The target was the nascent polypeptide-associated complex protein from an unclassified member of Candidatus Hadarchaeia, and the chain shown may be only one of its domains. Proteins of this family are known for meeting new polypeptides as they leave the ribosome.

Target sequence: MFPKRIDRRQMERAMRQMGVKMEDLESVREVVIKLADKDIVIPNAQVTRTDMAGQRSYQVSGQEFERKPESELNEDDLKLVMEQAGVDRAAAIQALKESGGDLARAILKLKGG

The site combined a helical stretch, roughly Lys4 to Met18, with strand residues between Met22 and Gln59. Much of it was greasy, with Met11, Met15, Met18, Met22 and Met52 prominent. Charged residues sat among them: Lys4, Arg5, Asp7, Arg8 and Asp24.

The binder was a 63-residue miniprotein with two helices joined by a loop.

Starting design: SREETERWLRRAEAFLALLQEFLRENRASGEPDPGLERMLLKAMGVARRTAAVLREELRRSAQ

In silico complex, binder last:
């Protein structure tokens, strides 16, 4: 049986001596990776931040799901919100983003009601 | 500088080699520690990525 040569303290000491800073971020609510055609969302993600040689990196793990990106809002939905709420395109886009794509909710939000 | 970049690259490569040795020892033990394995794999990923960035920087500066 080979003796165990390393434990967590020895690993942490080696990292410090080599100039590596490694931190588990606590209470991460979510990580969102925004792609051209989708968002990847990892709620309650396990995230480790590391600094080495002036390079900062993040290692992310957890269960993911995909969702439609905000920039792919339906043009017909945008026109309907603009017409029904009497607002310009930028306001309609923002309201739909804040309403998760729900037309009725976006229109009600814009009408102050 | 190029010299500072080379120094950090050697350091990242040395660290990666050390981590690989630690991982091999932990996996070969009678009671491998899965928490230590996770930590080692995370640190190895950082060392590999850091070395890759530094190598690319040196390659670009040499052209």
């Amino acid at each position: 049986m080979f003796p165990k040569r390393i434990d967590r303290r020895q690993m942490e000491r080696a990292m410090r001596q080599m100039g590596v800073k490694m931190e588990d971020l606590e209470s991460v609510r979510e990580v969102v990776i925004k792609l051209a055609d989708k968002d990847i969302v990892i709620p309650n993600a396990q995230v480790t931040r590391t600094d080495m040689a002036g390079q900062r990196s993040y290692q992310v793990s957890g269960q993911e799901f995909e969702r439609k990106p905000e920039s792919e809002l339906n043009e017909d939905d945008l026109k309907l919100v603009m017409e029904q709420a009497g607002v310009d395109r930028a306001a309609a886009i923002q309201a739909l983003k804040e309403s998760g794509g729900d037309l009725a909710r976006a229109i009600l939000k814009l009408k102050g009601g | 500088s190029r010299e500072e970049t080379e120094r950090w690259l050697r350091r990242a490569e040395a660290f990666l080699a050390l981590l690989q040795e630690f991982l091999r020892e932990n996996r070969a033990s009678g009671e491998p520690d899965p928490g230590l394995e996770r930590m080692l794999l995370k640190a190895m990923g950082v060392a590999r990525r850091t070395a890759a960035v530094l190598r690319e920087e040196l390659r670009r500066s040499a052209q």

In its first helix, Phe15 lay against target Met15, Met18, Val20 and Met52, while Trp8 met Ala53. In its second, Lys42 reached Met22, Thr48 and Gln59, and Val46 touched Thr50. This was the first baseline.

Nothing here was measured: the structures were predicted, and the binding labels were derived from how those predicted interfaces scored.

## W8F, F15S, L18E, L54M

This mutant changed three first-helix residues and Leu54 in the second helix. It was computed to be unfavorable, so the baseline stayed. Phe15 had covered four target residues, Trp8 had met Ala53, and Leu18 and Leu54 had made only slight contacts. The mutant had no reliable predicted placement, so its new contacts could not be read. Swapping a large aromatic for small, polar serine at 15 may have hurt, but four mutations changed together.

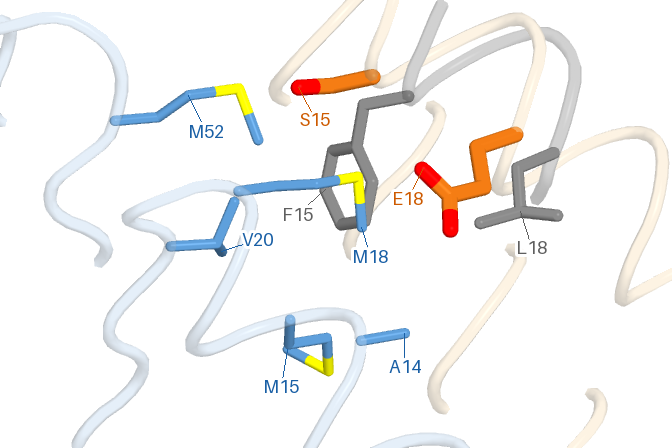
Close-up of F15S and L18E, with the old side chains in gray, the new ones in orange and target residues Ala14, Met15, Met18, Val20 and Met52 in blue. In every panel, a dashed line is a polar contact in that particular model; the description keeps to bonds found in a majority of the models.

## V46A

This single mutation shortened a second-helix side chain facing target Thr50. It was predicted to be advantageous and became the baseline. Ala46 still touched Thr50. Nearby, Phe15 gained Ala14, Arg49 gained Gln59 and Thr50 of the binder gained Gln55, while Met39 lost Met15. The smaller side chain perhaps let the helix settle closer to the strands.

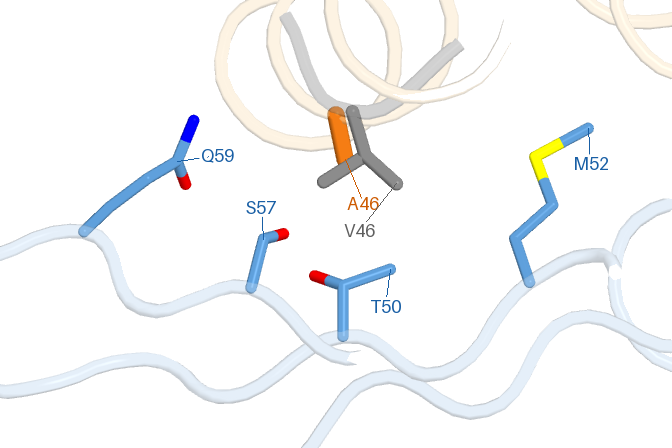
Close-up of V46A with target residues Thr50, Met52, Ser57 and Gln59.

## W8E, E31D

One mutation replaced the first-helix tryptophan with an acid; the other shortened an acid in the loop. Together they scored level with the baseline, which was kept. Glu8 still rested against target Ala53, as Trp8 had. At 31, a backbone hydrogen bond to target Arg5 gave way to a salt bridge with the same residue. That new charge pairing may have offset the loss of aromatic surface, though the pair was not separated.

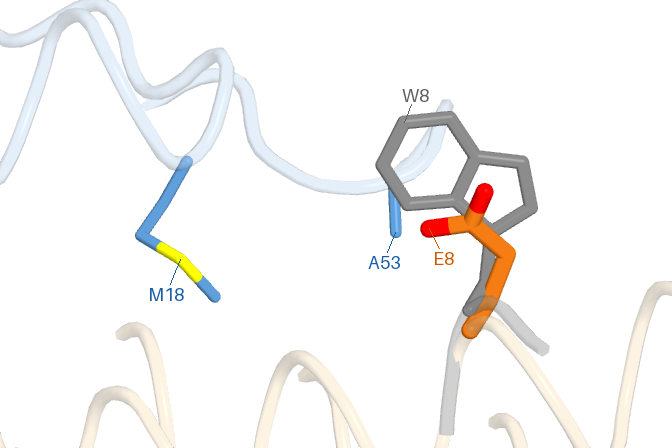
Close-up of W8E with target residues Met18 and Ala53.

## R11K, E31D

Here a first-helix arginine became lysine, again alongside the shorter loop acid. The mutant was predicted to be tolerated, with no real change, and the baseline stood. Lys11 brushed target Met18 just as Arg11 had. Asp31 now only grazed Arg5, without the earlier backbone hydrogen bond. Lysine keeps arginine's positive charge, which probably made the exchange at 11 a mild one.

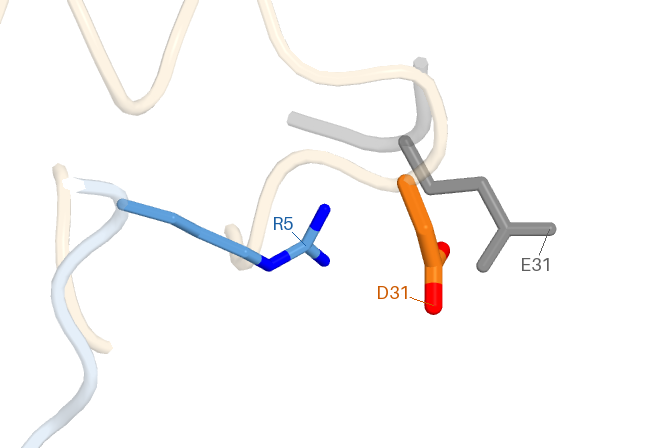
Close-up of E31D with target residue Arg5.

## L18E, E31D

This mutant put an acid at first-helix position 18 and kept the same loop change. It was inferior by the score, and the baseline was retained. Leu18 had lightly touched target Ala14; Glu18 had no lasting contact. Asp31 also lost its hold on Arg5. E31D had been neutral in two other pairs, so suspicion fell on L18E, where a charge replaced a greasy side chain beside an alanine.

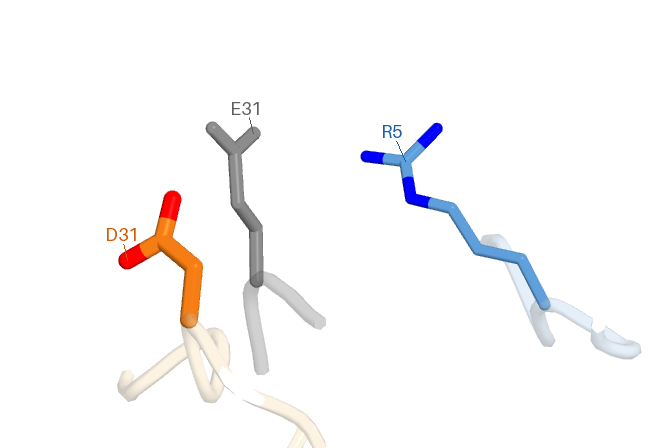
Close-up of E31D with target residue Arg5.

## A12V, F22I

Both mutations were in the first helix: one enlarged a small residue, the other traded an aromatic for a branched aliphatic. The pair was predicted to strengthen binding and became the baseline. Val12 now sat firmly against target Met52, which Ala12 had only brushed. Ile22 exchanged Ile6 for Gln10 and Met11. Some contacts went: Leu19 with Met11, Leu36 with Ile6, and the backbone hydrogen bond from Lys42 to Gln59. Extra greasy surface against Met52 is a plausible gain, but the two mutations were not tested apart.

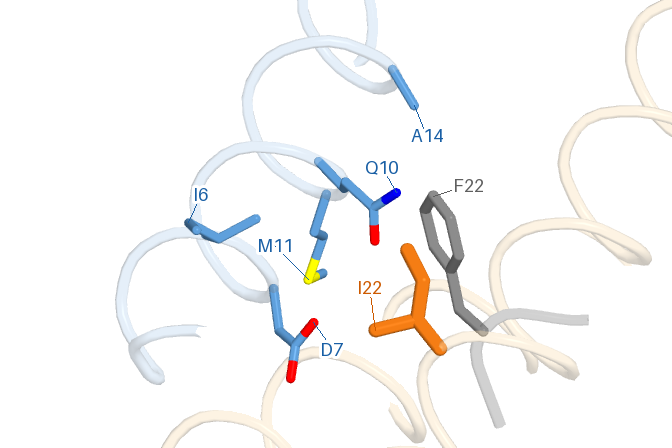
Close-up of F22I with target residues Ile6, Asp7, Gln10, Met11 and Ala14.

## E31I, A46S

The loop acid became isoleucine, and the second-helix alanine became serine. This mutant scored below the baseline, which did not change. Glu31 had lightly touched target Lys4; Ile31 kept no lasting contact. Ser46 stayed against Thr50 and even added a hydrogen bond to it. An extra hydrogen bond therefore did not guarantee a better score. Losing a negative charge near Lys4 may have contributed, though the contacts cannot divide the blame.

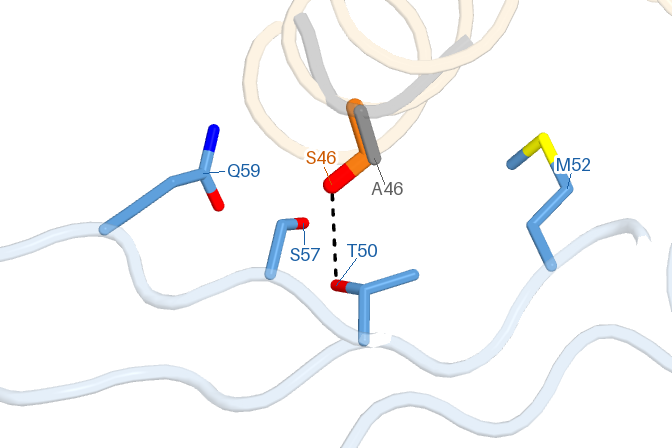
Close-up of A46S with target residues Thr50, Met52, Ser57 and Gln59.

## W8F, R11I, F15Y, K42R

Three first-helix residues changed, along with the second-helix lysine. The mutant was predicted to be strongly damaging, so the baseline remained. Before, Trp8 met target Met18 and Ala53, Arg11 met Met18, and Phe15 covered Ala14, Met15, Met18, Val20 and Met52. Lys42 touched Met22 and Thr48, with a hydrogen bond to Thr48 and a salt bridge to Asp24. Afterwards the model offered no trustworthy pose. Tyrosine's added hydroxyl may suit the greasy patch around position 15 poorly, but any of the four could be at fault.

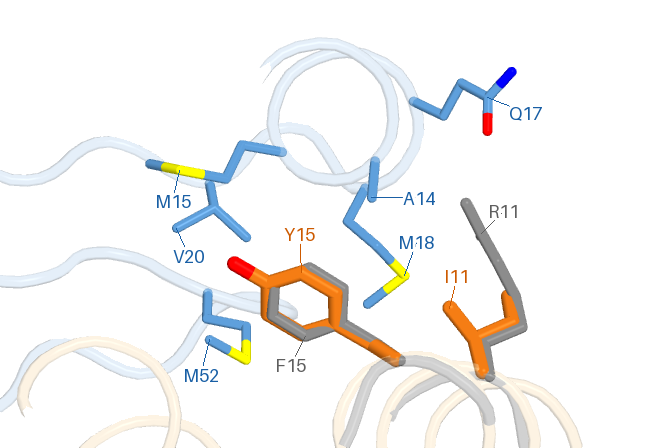
Close-up of F15Y and R11I, with the variant laid onto the earlier design's pose, and target residues Ala14, Met15, Gln17, Met18, Val20 and Met52.

## K42P

This mutation stood alone, replacing the second-helix lysine with proline. It was computed to be unfavorable, and the baseline held. Pro42 still met target Met22 and picked up Gln59, but the salt bridge to Asp24 and the contact and hydrogen bond with Thr48 were gone. Elsewhere, Ile22 lost Gln10, Leu36 lost Asp7, and Thr50 of the binder lost Met52, while Ala46 gained Met52. The likeliest reason is that proline has no charge to offer Asp24.

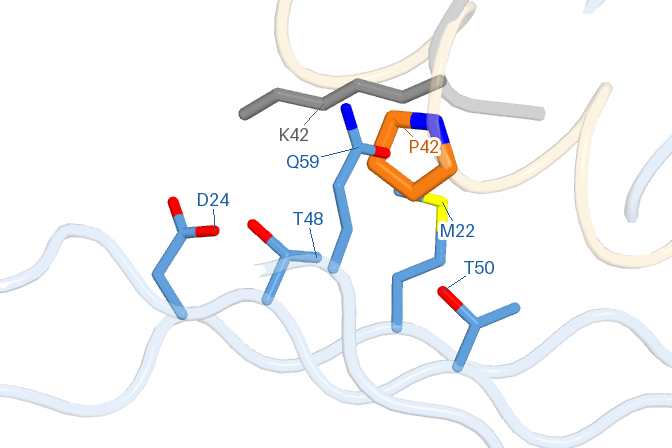
Close-up of K42P with target residues Met22, Asp24, Thr48, Thr50 and Gln59.

## F15Q, L36F

The first-helix phenylalanine became glutamine, while a second-helix leucine became phenylalanine. The result was far inferior by the score, leaving the baseline in place. Phe15 had covered its five target residues, and Leu36 had rested on Asp7 and Arg8. No dependable pose came back for the mutant. Polar glutamine probably fits poorly among methionines, although L36F could also have done harm.

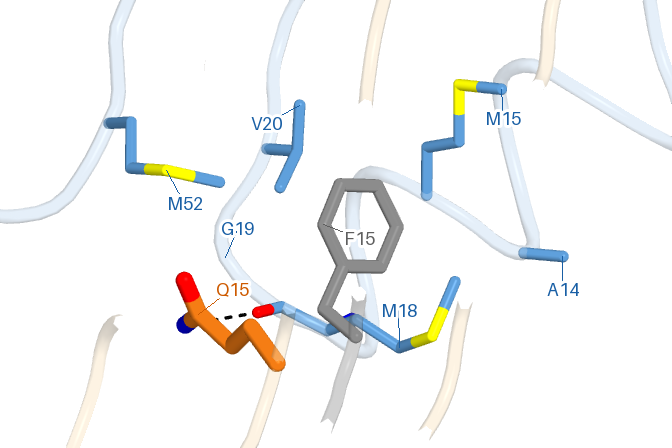
Close-up of F15Q with target residues Ala14, Met15, Met18, Gly19, Val20 and Met52.

## P32Y

A loop proline became tyrosine, with nothing else altered. The score was essentially unchanged, and the baseline was kept. Neither Pro32 nor Tyr32 held a lasting contact with the target. The position seemed to lie outside the working interface, which would explain the indifference.

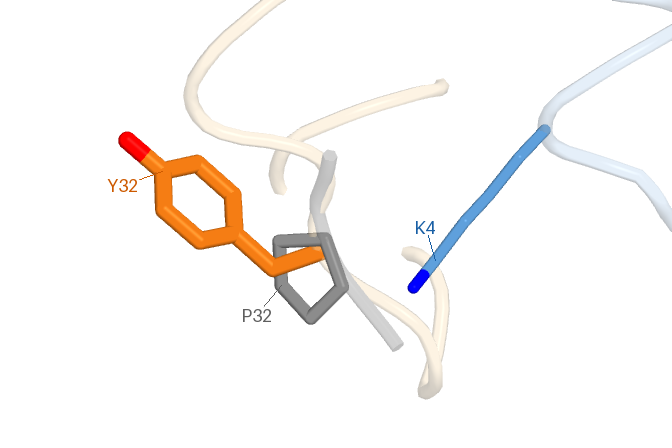
Close-up of P32Y with target residue Lys4.

## M39K, R49L

Two second-helix residues changed: a methionine became lysine, and an arginine became leucine. The mutant was superior by the score and became the baseline. Lys39 lay against target Met11 and Met15, where Met39 had met only Met11. Leu49 grazed Ser57 but no longer Gln59. Lys42 regained its backbone hydrogen bond to Gln59. Lysine's long carbon chain can probably still cover methionine, though R49L may have helped too.

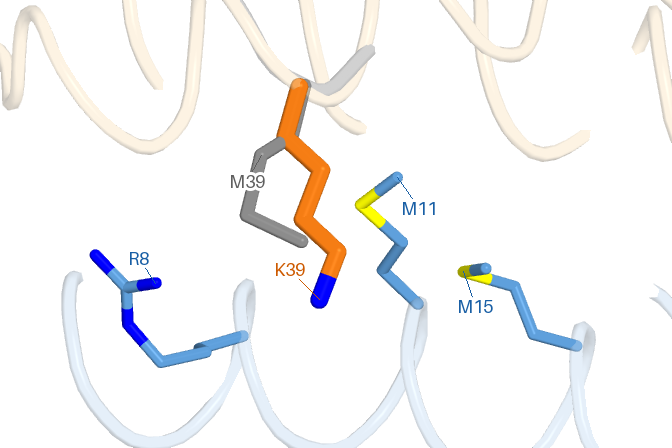
Close-up of M39K with target residues Arg8, Met11 and Met15.

## L18Y, A46V

Position 18 in the first helix received a bulky aromatic, and position 46 in the second went back to valine. The pair scored far below the baseline, which stayed. Leu18 had brushed target Ala14, and Ala46 had sat against Thr50. The mutant's placement was too uncertain to show what replaced those contacts. Added bulk at both sites may have been hard to fit, but the two were not separated.

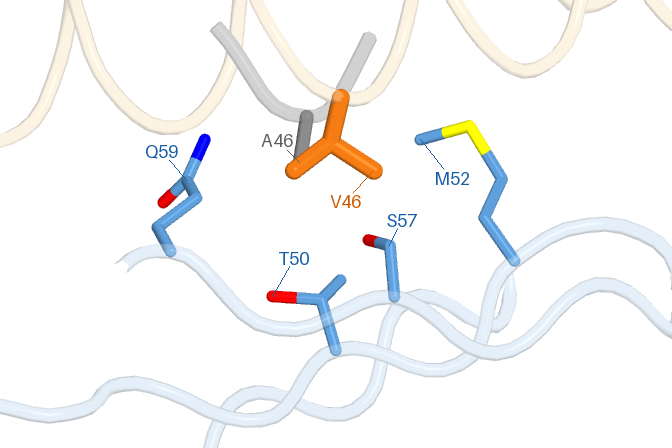
Close-up of A46V with target residues Thr50, Met52, Ser57 and Gln59.

## R11T, I22V

Both first-helix side chains became smaller. The mutant was predicted to weaken binding, and the baseline was unchanged. Arg11 had touched target Met18, and its side chain had hydrogen-bonded to the backbone of Gln17; Thr11 kept only Met18. Val22 held Met11 but swapped Gln10 for Ile6. Lys39 lost Met11 as well. Threonine is probably too short to replace arginine's reach, though I22V may share the cost.

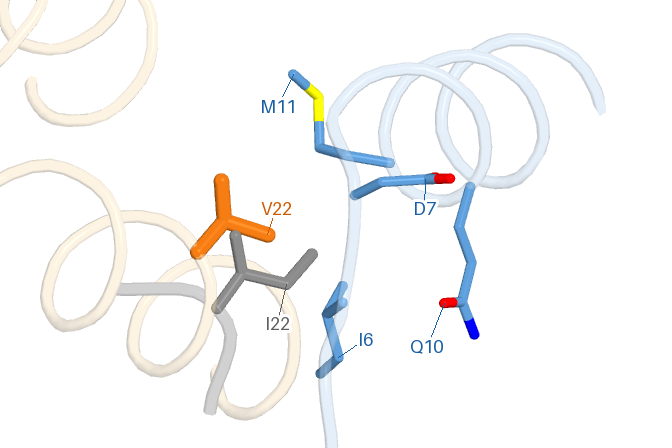
Close-up of I22V with target residues Ile6, Asp7, Gln10 and Met11.

## A43I, V53N

In the second helix, an alanine grew to isoleucine and a valine became asparagine. The score barely moved, so the baseline carried on. Ile43 sat firmly against target Met11, Met15 and Met22, where Ala43 had made light contacts. Asn53 replaced Val53's packing against Gln55 with a hydrogen bond. Meanwhile, Lys39 lost Met15 and Thr50 of the binder lost Gln55. Gains and losses perhaps cancelled out.

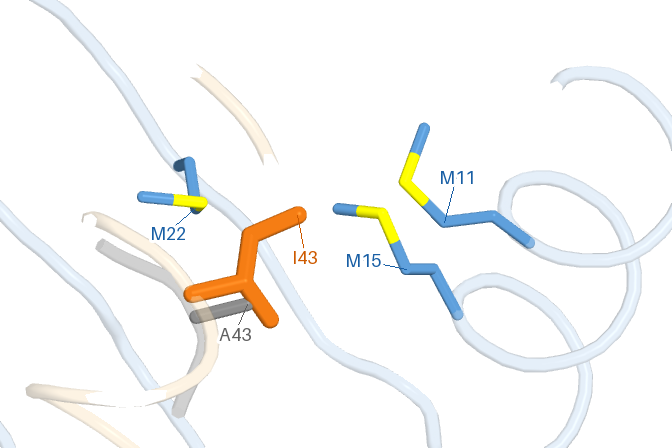
Close-up of A43I with target residues Met11, Met15 and Met22.

## E25R

This lone mutation reversed the charge near the end of the first helix. It was predicted to be severely damaging, and the baseline stayed. Glu25 had sat near target Asp7, acid beside acid, so arginine looked sensible on charge alone. Yet the mutant had no pose worth trusting, and the contacts do not explain why.

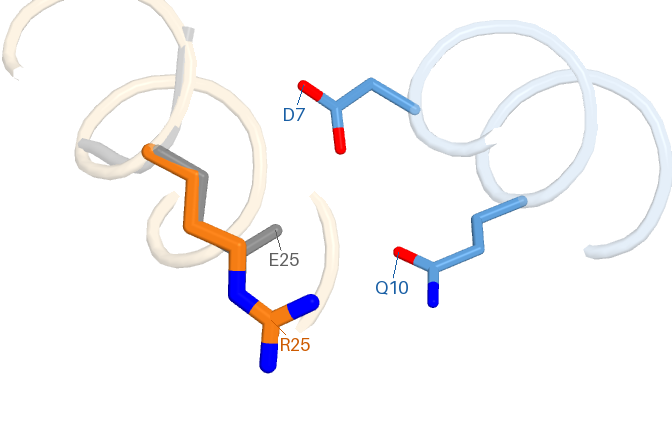
Close-up of E25R, with the variant laid onto the earlier design's pose, and target residues Asp7 and Gln10.

## L18E, L23R, E25R, L49Y

Three first-helix residues became charged, with the arginine at 25 among them, and second-helix Leu49 became tyrosine. The mutant was predicted to be advantageous and became the baseline. Arg25 formed a salt bridge with target Asp7, a hydrogen bond with Gln10 and a contact with Phe2. Tyr49 sat firmly against Ser57, which Leu49 had only grazed. Glu18 lightly touched Gln10 and Ala14, and Arg23 had no lasting contact. Opposite charges at 25 and Asp7 probably helped, but E25R had failed alone, so the credit belongs to the group.

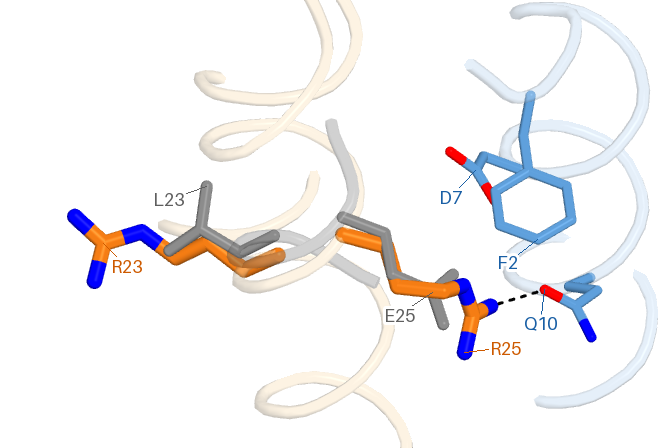
Close-up of E25R and L23R with target residues Phe2, Asp7 and Gln10.

## I22V, D33Q

A first-helix isoleucine was trimmed to valine, and a loop acid became neutral glutamine. This mutant scored below the baseline, which was kept. Val22 still met target Asp7 and Gln10 but lost Met11, while Leu19 gained it. Asp33 had formed a salt bridge with Arg8; Gln33 offered a hydrogen bond instead and touched Lys4. Losing the charge pair is a likely reason, with I22V a possible partner.

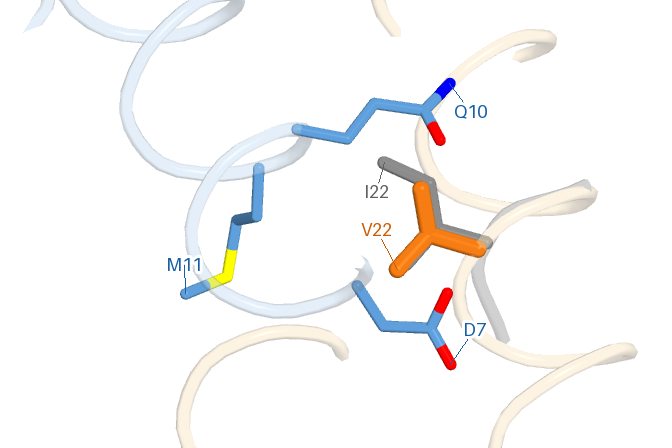
Close-up of I22V with target residues Asp7, Gln10 and Met11.

## The final design

The best design overall was therefore the L18E, L23R, E25R, L49Y mutant, which also carried V46A, A12V, F22I and M39K. It was predicted to be far better than the starting design, with a confidently modelled interface.

Final design: SREETERWLRRVEAFLAELQEIRRRNRASGEPDPGLERKLLKAMGAARYTAAVLREELRRSAQ

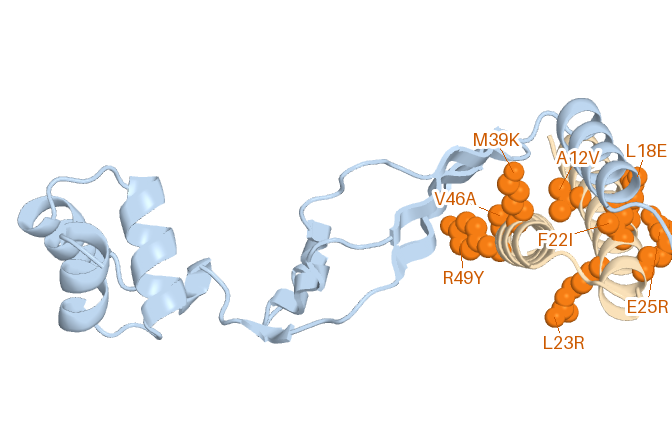
The whole final complex, with the target in pale blue, the binder in pale orange and the side chains that differ from the start as orange spheres.

## What this target wants from a binder

The predictions favored a greasy core with charges placed around it. At binder position 15, phenylalanine covered Ala14, Met15, Met18, Val20 and Met52; serine, tyrosine and glutamine all appeared in losing mutants, though never alone. Valine at 12 and isoleucine at 22 came in together and were kept, and both mutants that trimmed 22 to valine lost, each with a second change.

Position 46 favored small alanine. Replacing valine there was a clean, single-mutation gain, while serine and a return to valine both sat in losing pairs. Position 42 favored lysine, which paired with Asp24 and bonded to Thr48; proline alone was worse.

Around the core, an acid at 33 suited Arg8, and lysine at 39 could lie over methionine. Arginine at 25 matched Asp7 only in the company of other mutations, and glutamate at 18 also changed its fortunes with context. Position 32 seemed free to vary, and tryptophan at 8 was not clearly essential, since glutamate was tolerated there in a pair.

What the predictions advise against is proline at 42, probably polarity at 15, and trusting a charge swap or an extra hydrogen bond without checking the whole interface again.